Designing a minibinder for ribosomal protein uL29

The target is uL29, a protein of the large ribosomal subunit, here from Myxococcia. Its binding site is mostly helical, with arginines surrounding a stretch of smaller, uncharged side chains.

Target sequence: MIAKELRTKDDKELNVLLAEARSKLFDHKIKNGIHQLVDVSQIRKTRREIARIETILRSREIAKASQAEQE

Starting minibinder, 83 residues: SPKERFVRELGKLLVKQLPEFDNAKEVLELILDLKEEHNLSKKDVLNIFKYMREEIKKQGSEDAEEELKMVDEIERMFKKLMQ

Computed backbone of the complex, before any changes:
């Protein structure tokens, strides 16, 4: 998922995507811990996806807090 | 100003996320999305790079030199894109 597409989603949709990405990362960690073959590039790709989603959500929180203080 | 504080907070947020990215292009794409999401000007984005450098130097991690080089590359790509 590219960053432009994440921007078009509301917070509820982003939280769903974040939960899905975190579950995917957890599954990769479980498979790695039991010595199953795991593509490490997919682990890093999933971590980047999580980071992108978290960044967008956090930036919206910061913006909302700033607006609330002005009111 | 509230805008400058917001841009400074974005800089700090991005530095925290830097280890999760492999290259400057991926980070630039995220910065461009933030620019559109929050209606940031070109100057605001240039200030993001300034605040990222300040945060990296403040933390003084073992990775600081590498992170500063990445910010330099991101800014170079941004300026080329904004020509």
């Amino acid at each position: 998922m590219i960053a432009k597409e994440l921007r078009t989603k509301d917070d509820k949709e982003l939280n769903v995507l974040l939960a899905e990405a975190r579950s995917k990362l957890f599954d990769h960690k479980i498979k790695n811990g039991i010595h199953q073959l795991v593509d490490v590039s997919q682990i890093r790709k999933t971590r980047r996806e999580i980071a992108r989603i978290e960044t967008i959500l956090r930036s919206r929180e910061i913006a909302k807090a700033s607006q609330a203080e002005q009111e | 100003s509230p805008k400058e504080r917001f841009v400074r907070e974005l800089g700090k947020l991005l530095v925290k996320q830097l280890p999760e990215f492999d290259n400057a292009k991926e980070v630039l794409e995220l910065i461009l999305d933030l620019k559109e999401e929050h209606n940031l000007s070109k100057k605001d984005v240039l200030n993001i790079f300034k605040y990222m450098r300040e945060e990296i130097k403040k933390q003084g991690s073992e990775d600081a030199e590498e992170e500063l080089k990445m910010v330099d590359e991101i800014e170079r790509m941004f300026k080329k894109l904004m020509q």

All structures and outcomes here are computed predictions, not lab measurements. Each mutant is compared with its parent, the best design so far. Target residues are marked as such, and all others belong to the binder.

1. Would Leu10Ile/Glu20Ile disrupt binding to the target? Result: Yes, predicted binding weakens, so the starting design remains the parent. In the binder's first helix, Ile10 rests on target Ser59 just as leucine did. Ile20 lies against target Arg47, Arg48 and Ala51 but cannot form glutamate's salt bridge to target Arg47. Removing a negative charge beside these arginines may be the cost.

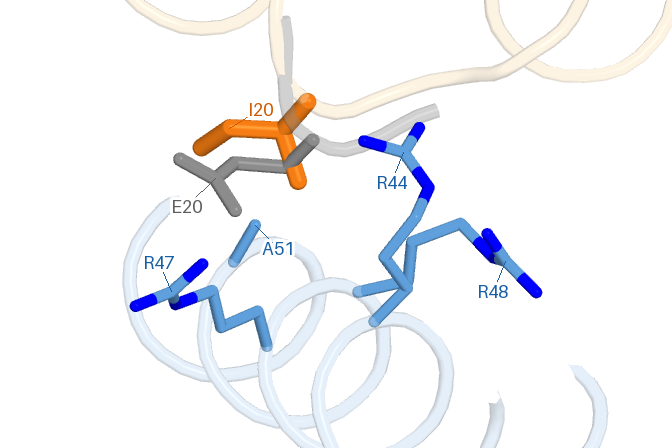
Glu20Ile is shown with target Arg47, Arg48 and Ala51, with the old side chain gray, the new one orange and target residues blue. Here and below, any dashes link polar atoms that lie close in one sampled model; some don't hold up in repeat predictions, and the text doesn't count them.

2. Gain, loss or no change from Phe21Met/Leu34Phe? Result: A large predicted loss. In the parent, Phe21 reaches from the loop between the first two helices to target Arg48, Ala51 and Arg52, while Leu34 in the second helix meets target Thr55. The mutant cannot be placed reliably, so blaming the lost ring or the added bulk is guesswork.

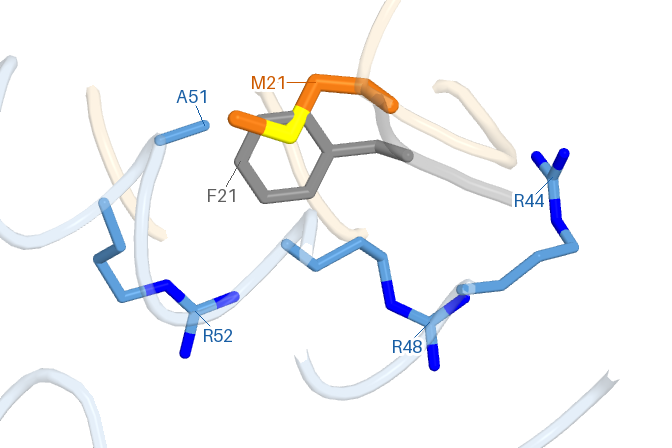
Phe21Met is shown with target Arg48, Ala51 and Arg52.

3. Consider Leu14Lys/Glu26Tyr. Does it raise, lower or preserve binding? Result: Lowers it, in the prediction. Lys14 hydrogen-bonds to target Thr55, which leucine only grazed. In the second helix, Tyr26 replaces a salt bridge to target Arg48 with a hydrogen bond, and Glu20 loses its bridge to target Arg47. The new hydrogen bonds seem a poor trade for those charge pairs.

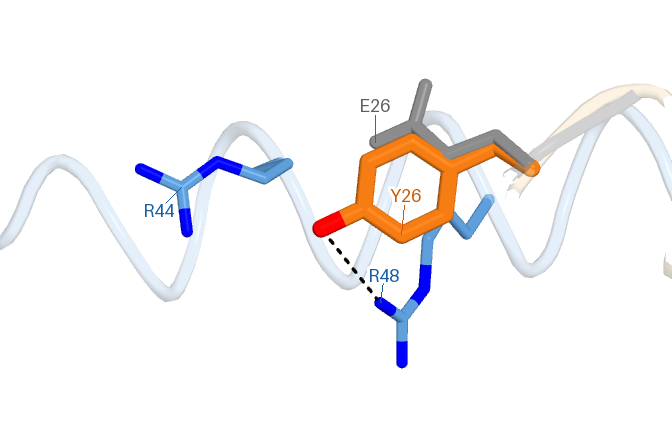
Glu26Tyr is shown with target Arg44 and Arg48, the old binder overlaid on the new pose.

4. Would Leu30Glu/Glu37Tyr help or hurt the interaction? Result: Hurt, and badly, as modelled. Position 30 gives up packing against target Thr55 for a salt bridge to target Arg52. Further along the second helix, Tyr37 hydrogen-bonds to target Arg60 where glutamate made a salt bridge. The new charge at 30 may not repay the loss of a central hydrophobic contact, though either edit could be responsible.

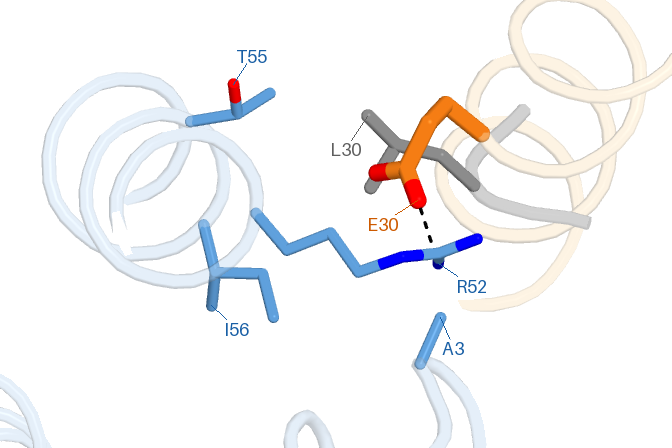
Leu30Glu is shown with target Arg52, Thr55 and Ile56.

5. Does Asp22Tyr/His38Gln reduce the binder's hold on the target? Result: Yes, the predicted hold is reduced. Loop residue Asp22 paired with target Arg44 and Arg48, whereas tyrosine finds no lasting partner. Gln38 keeps histidine's hydrogen bond to target Ser59 but loses its packing against target Ser59 and Arg60. Both losses plausibly matter.

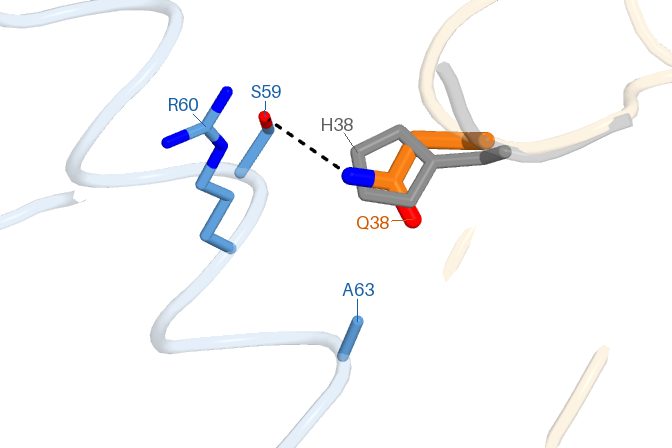
His38Gln is shown with target Ser59, Arg60 and Ala63.

6. Would Asp33Ala/Asn39Gly disrupt binding? Result: No, it enhances predicted binding, and this mutant becomes the parent. Ala33, in the second helix, stays against target Ala3 but leaves target Arg7, which gains a salt bridge with Glu37. Trimming the aspartate may free that arginine for a better partner. Loop position 39 has no stable contact either way, although glycine could help through backbone flexibility.

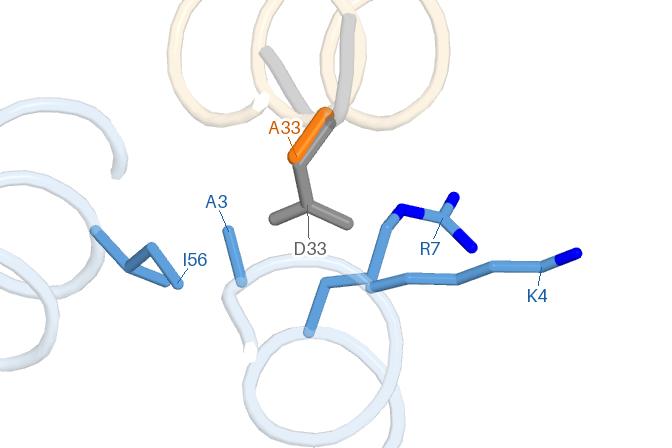
Asp33Ala is shown with target Ala3, Lys4 and Arg7.

7. Gain, loss or no change from Phe6Tyr/Pro19Leu/Leu30Phe/Glu37Asp? Result: A heavy loss of predicted binding. The parent sets Phe6 against target Ile62 and Ala63, Pro19 near target Arg44, Leu30 on target Thr55, and Glu37 between target Arg7 and Arg60. No dependable arrangement emerges for the mutant, so contacts cannot identify the cause.

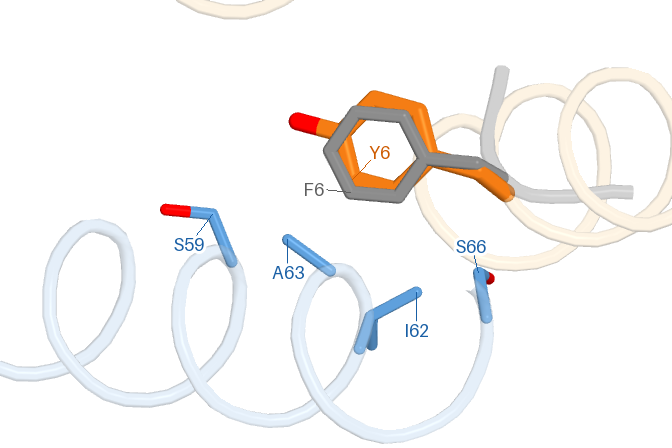
Phe6Tyr is shown with target Ile62, Ala63 and Ser66.

8. Consider Pro2Ala/Glu37Asp. Does it raise, lower or preserve binding? Result: Roughly preserves it, as computed, and the parent stays. Ala2 only brushes target Gln70, where proline packed. The shorter Asp37 keeps the salt bridge to target Arg60 and touches target Arg7 without bridging to it. New packing, including Leu34 against target Ile56, may compensate.

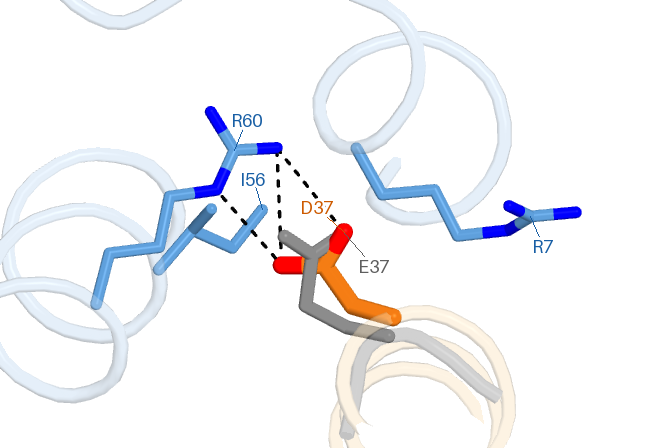
Glu37Asp is shown with target Arg7, Ile56 and Arg60.

9. Would Arg5Asn/Glu20Leu/Phe21Leu/Glu36Met help or hurt? Result: It is predicted to hurt. Asn5 drops arginine's salt bridge to target Glu69, and Met36 largely withdraws from target Arg7. Leu20 still meets target Ala51, but Leu21 misses target Arg52, which the phenylalanine ring covered. Several small losses may add up.

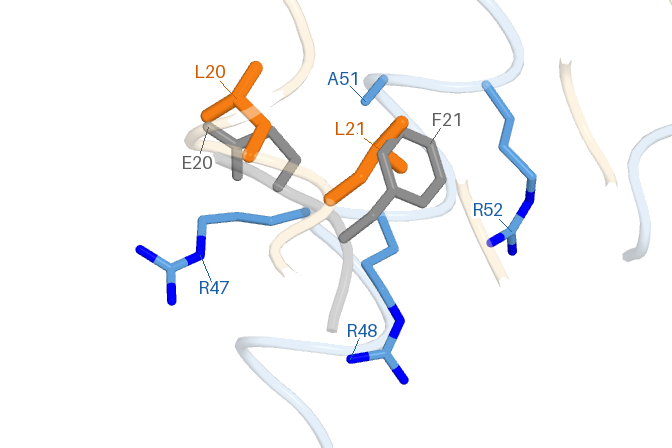
Phe21Leu and Glu20Leu are shown with target Arg47, Arg48, Ala51 and Arg52.

10. Does Phe21Tyr/Glu37Ile reduce the binder's hold? Result: Yes, the modelled hold is much reduced. Tyr21 keeps target Arg52 but loses target Arg48 and Ala51, suggesting that the added hydroxyl fits poorly. Ile37 touches target Arg7 and Ile56 but, being uncharged, forfeits glutamate's salt bridges. The two effects cannot be separated.

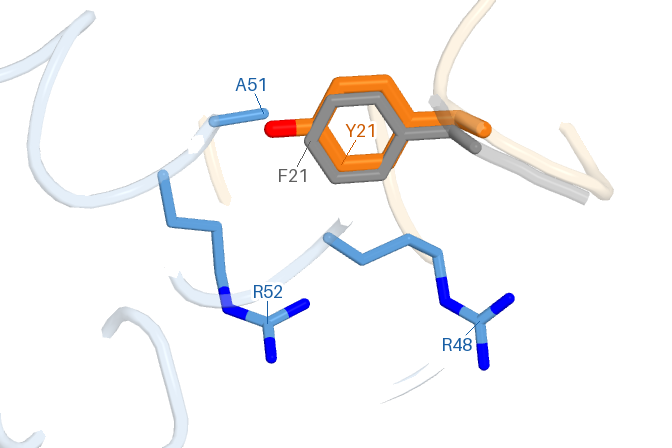
Phe21Tyr is shown with target Arg48, Ala51 and Arg52.

11. Would Phe6Val/Phe21Glu disrupt binding? Result: Yes, predicted binding is severely disrupted. The smaller Val6 retains target Ala63 but not target Ile62. Glu21 forms a salt bridge with target Arg52 yet leaves target Ala51. Even among arginines, this spot seems to prefer a nonpolar ring to a complementary charge.

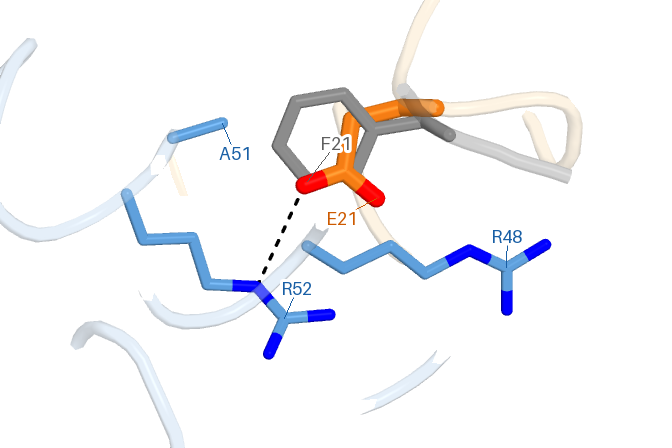
Phe21Glu is shown with target Arg48, Ala51 and Arg52.

12. Gain, loss or no change from Glu9Gln/Gln17Pro? Result: Essentially no predicted change, so the parent stays. Gln9 leans on target Ile62 as glutamate did. Pro17 loses the hydrogen bond to target Glu54 and only skims target Ala51 and Thr55. Proline usually strains a helix, and the contacts do not explain why it is tolerated here.

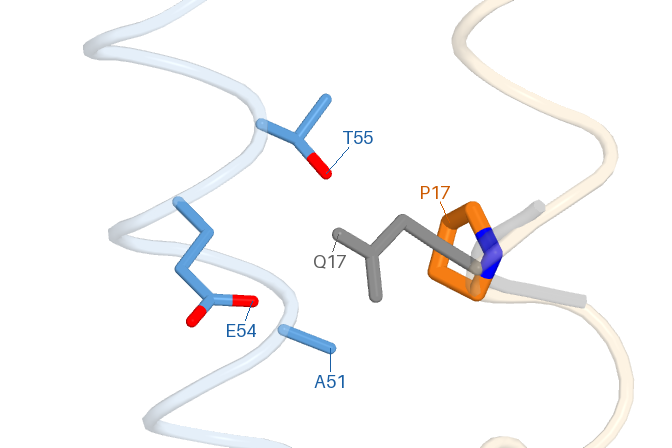
Gln17Pro is shown with target Ala51, Glu54 and Thr55.

13. Consider Leu13Asp/Glu20Trp/Asp22Arg/Leu30Asp. Does it raise, lower or preserve binding? Result: Lowers it sharply, in the prediction. The mutant has no trustworthy placement, but the parent suggests reasons. Both leucines lay against target Thr55, so aspartates would put charge into a nonpolar contact. Arg22 would face like charges at target Arg44 and Arg48, and Trp20 adds bulk near target Ala51.

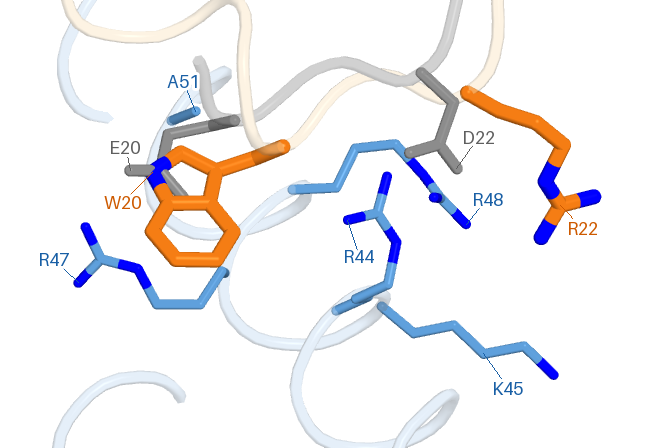
Glu20Trp and Asp22Arg are shown with target Arg44, Arg47, Arg48 and Ala51.

14. Would Phe6Gln/Gln17Lys help or hurt? Result: It is predicted to help, and both edits join the parent. Lys17 turns a hydrogen bond with target Glu54 into a salt bridge, a plausible source of the gain. Gln6 keeps target Ile62 while releasing target Ala63, and nearby Pro2 gains packing against target Ser66 and Glu69, so either edit may contribute.

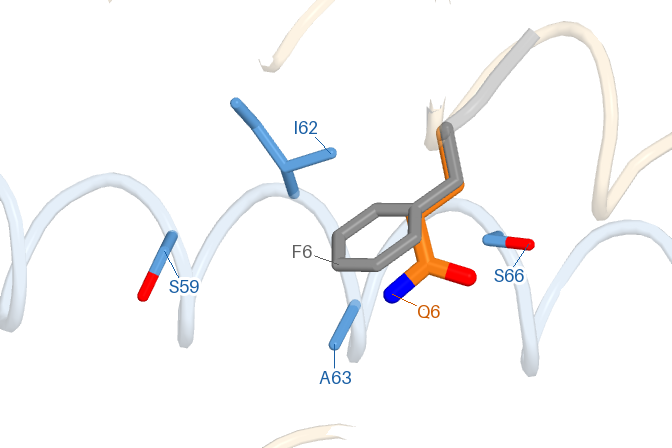
Phe6Gln is shown with target Ile62, Ala63 and Ser66.

15. Does Pro19Ala/Glu26Lys reduce the binder's hold? Result: Yes, the expected hold is far weaker. Pro19's backbone hydrogen bond to target Arg44 disappears, as does Glu26's salt bridge to target Arg48. Neither replacement makes a lasting contact, and the arginines probably repel the lysine.

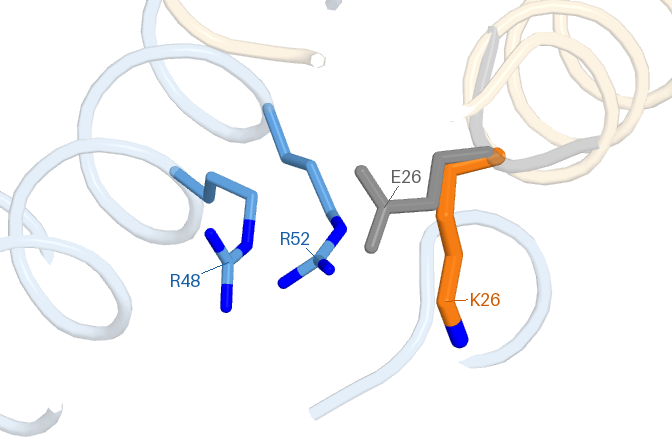
Glu26Lys is shown with target Arg48 and Arg52.

16. Would Pro2Ile/Lys17Arg/Asp22Glu/Glu37Asp disrupt binding? Result: Yes, computed binding weakens. Ile2 loses the backbone hydrogen bond to target Ser66, while Arg17 still pairs with target Glu54. Glu22 no longer bridges to target Arg44, nor Asp37 to target Arg7, and Phe21 slips off target Arg48 and Arg52. Every charge is conserved, which suggests that shape and reach matter too.

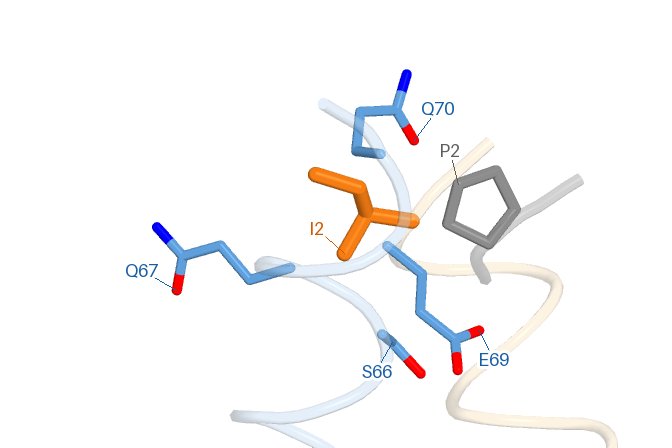
Pro2Ile is shown with target Ser66, Glu69 and Gln70.

17. Gain, loss or no change from Pro2Ala/Lys3His/Lys12Glu/Lys25Glu? Result: A predicted gain, and all four edits are kept. Ala2 retains the backbone hydrogen bond to target Ser66 but stops packing against target Gln70. His3, like the lysine before it, only grazes the target, and positions 12 and 25 have no stable contact before or after. Contacts therefore explain little, but a more negative binder may better suit this arginine-rich site.

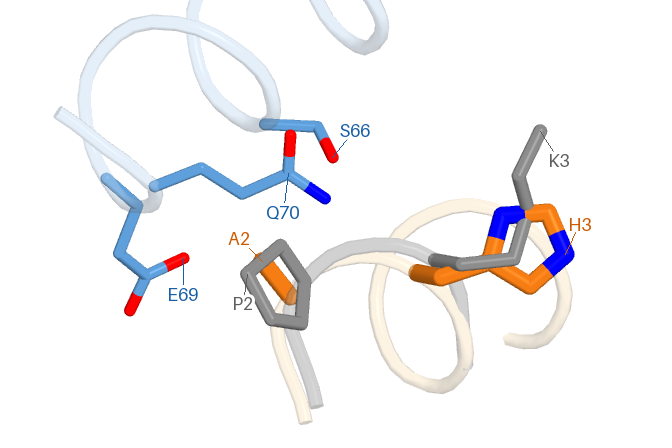
Pro2Ala and Lys3His are shown with target Ser66, Glu69 and Gln70.

Mutant 17 is the best design overall and is predicted to bind far better than the start. It carries Pro2Ala/Lys3His/Phe6Gln/Lys12Glu/Gln17Lys/Lys25Glu/Asp33Ala/Asn39Gly.

Final sequence: SAHERQVRELGELLVKKLPEFDNAEEVLELILALKEEHGLSKKDVLNIFKYMREEIKKQGSEDAEEELKMVDEIERMFKKLMQ

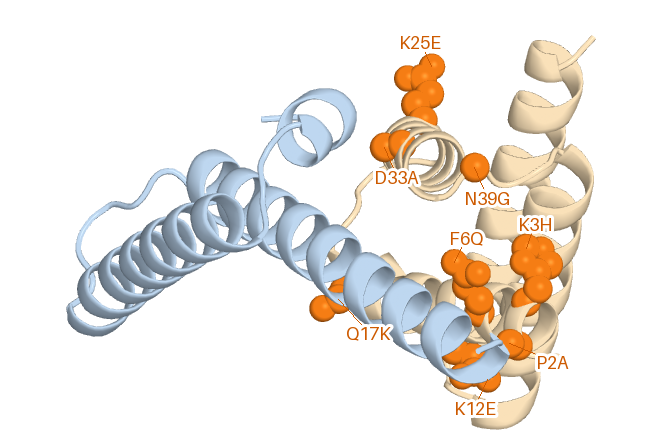
The final complex is shown with the target pale blue, the binder pale orange and side chains that differ from the start as orange spheres.

So what does this target want? Every mutant combined edits, so preferences at single positions are inferences. At the center, the predictions favor nonpolar side chains: Leu13, Leu30 and Leu34 around target Thr55, and Phe21 across target Arg48, Ala51 and Arg52. Beside them, Leu10 and the hydrogen-bonding His38 meet target Ser59.

Around that center, they favor matched charges: Asp22 for target Arg44 and Arg48, Glu26 for target Arg48, Lys17 for target Glu54, and Glu37 for target Arg7 and Arg60, with aspartate tolerated at 37 in one mutant. Small residues at 2 and 33, glutamine at 6 and extra negative charge outside the interface all accompany predicted gains.

The predictions argue against replacing Phe21, even with tyrosine, against putting charge or aromatic bulk in place of the central leucines, and against removing or reversing the negative charges at 20, 22, 26 and 37.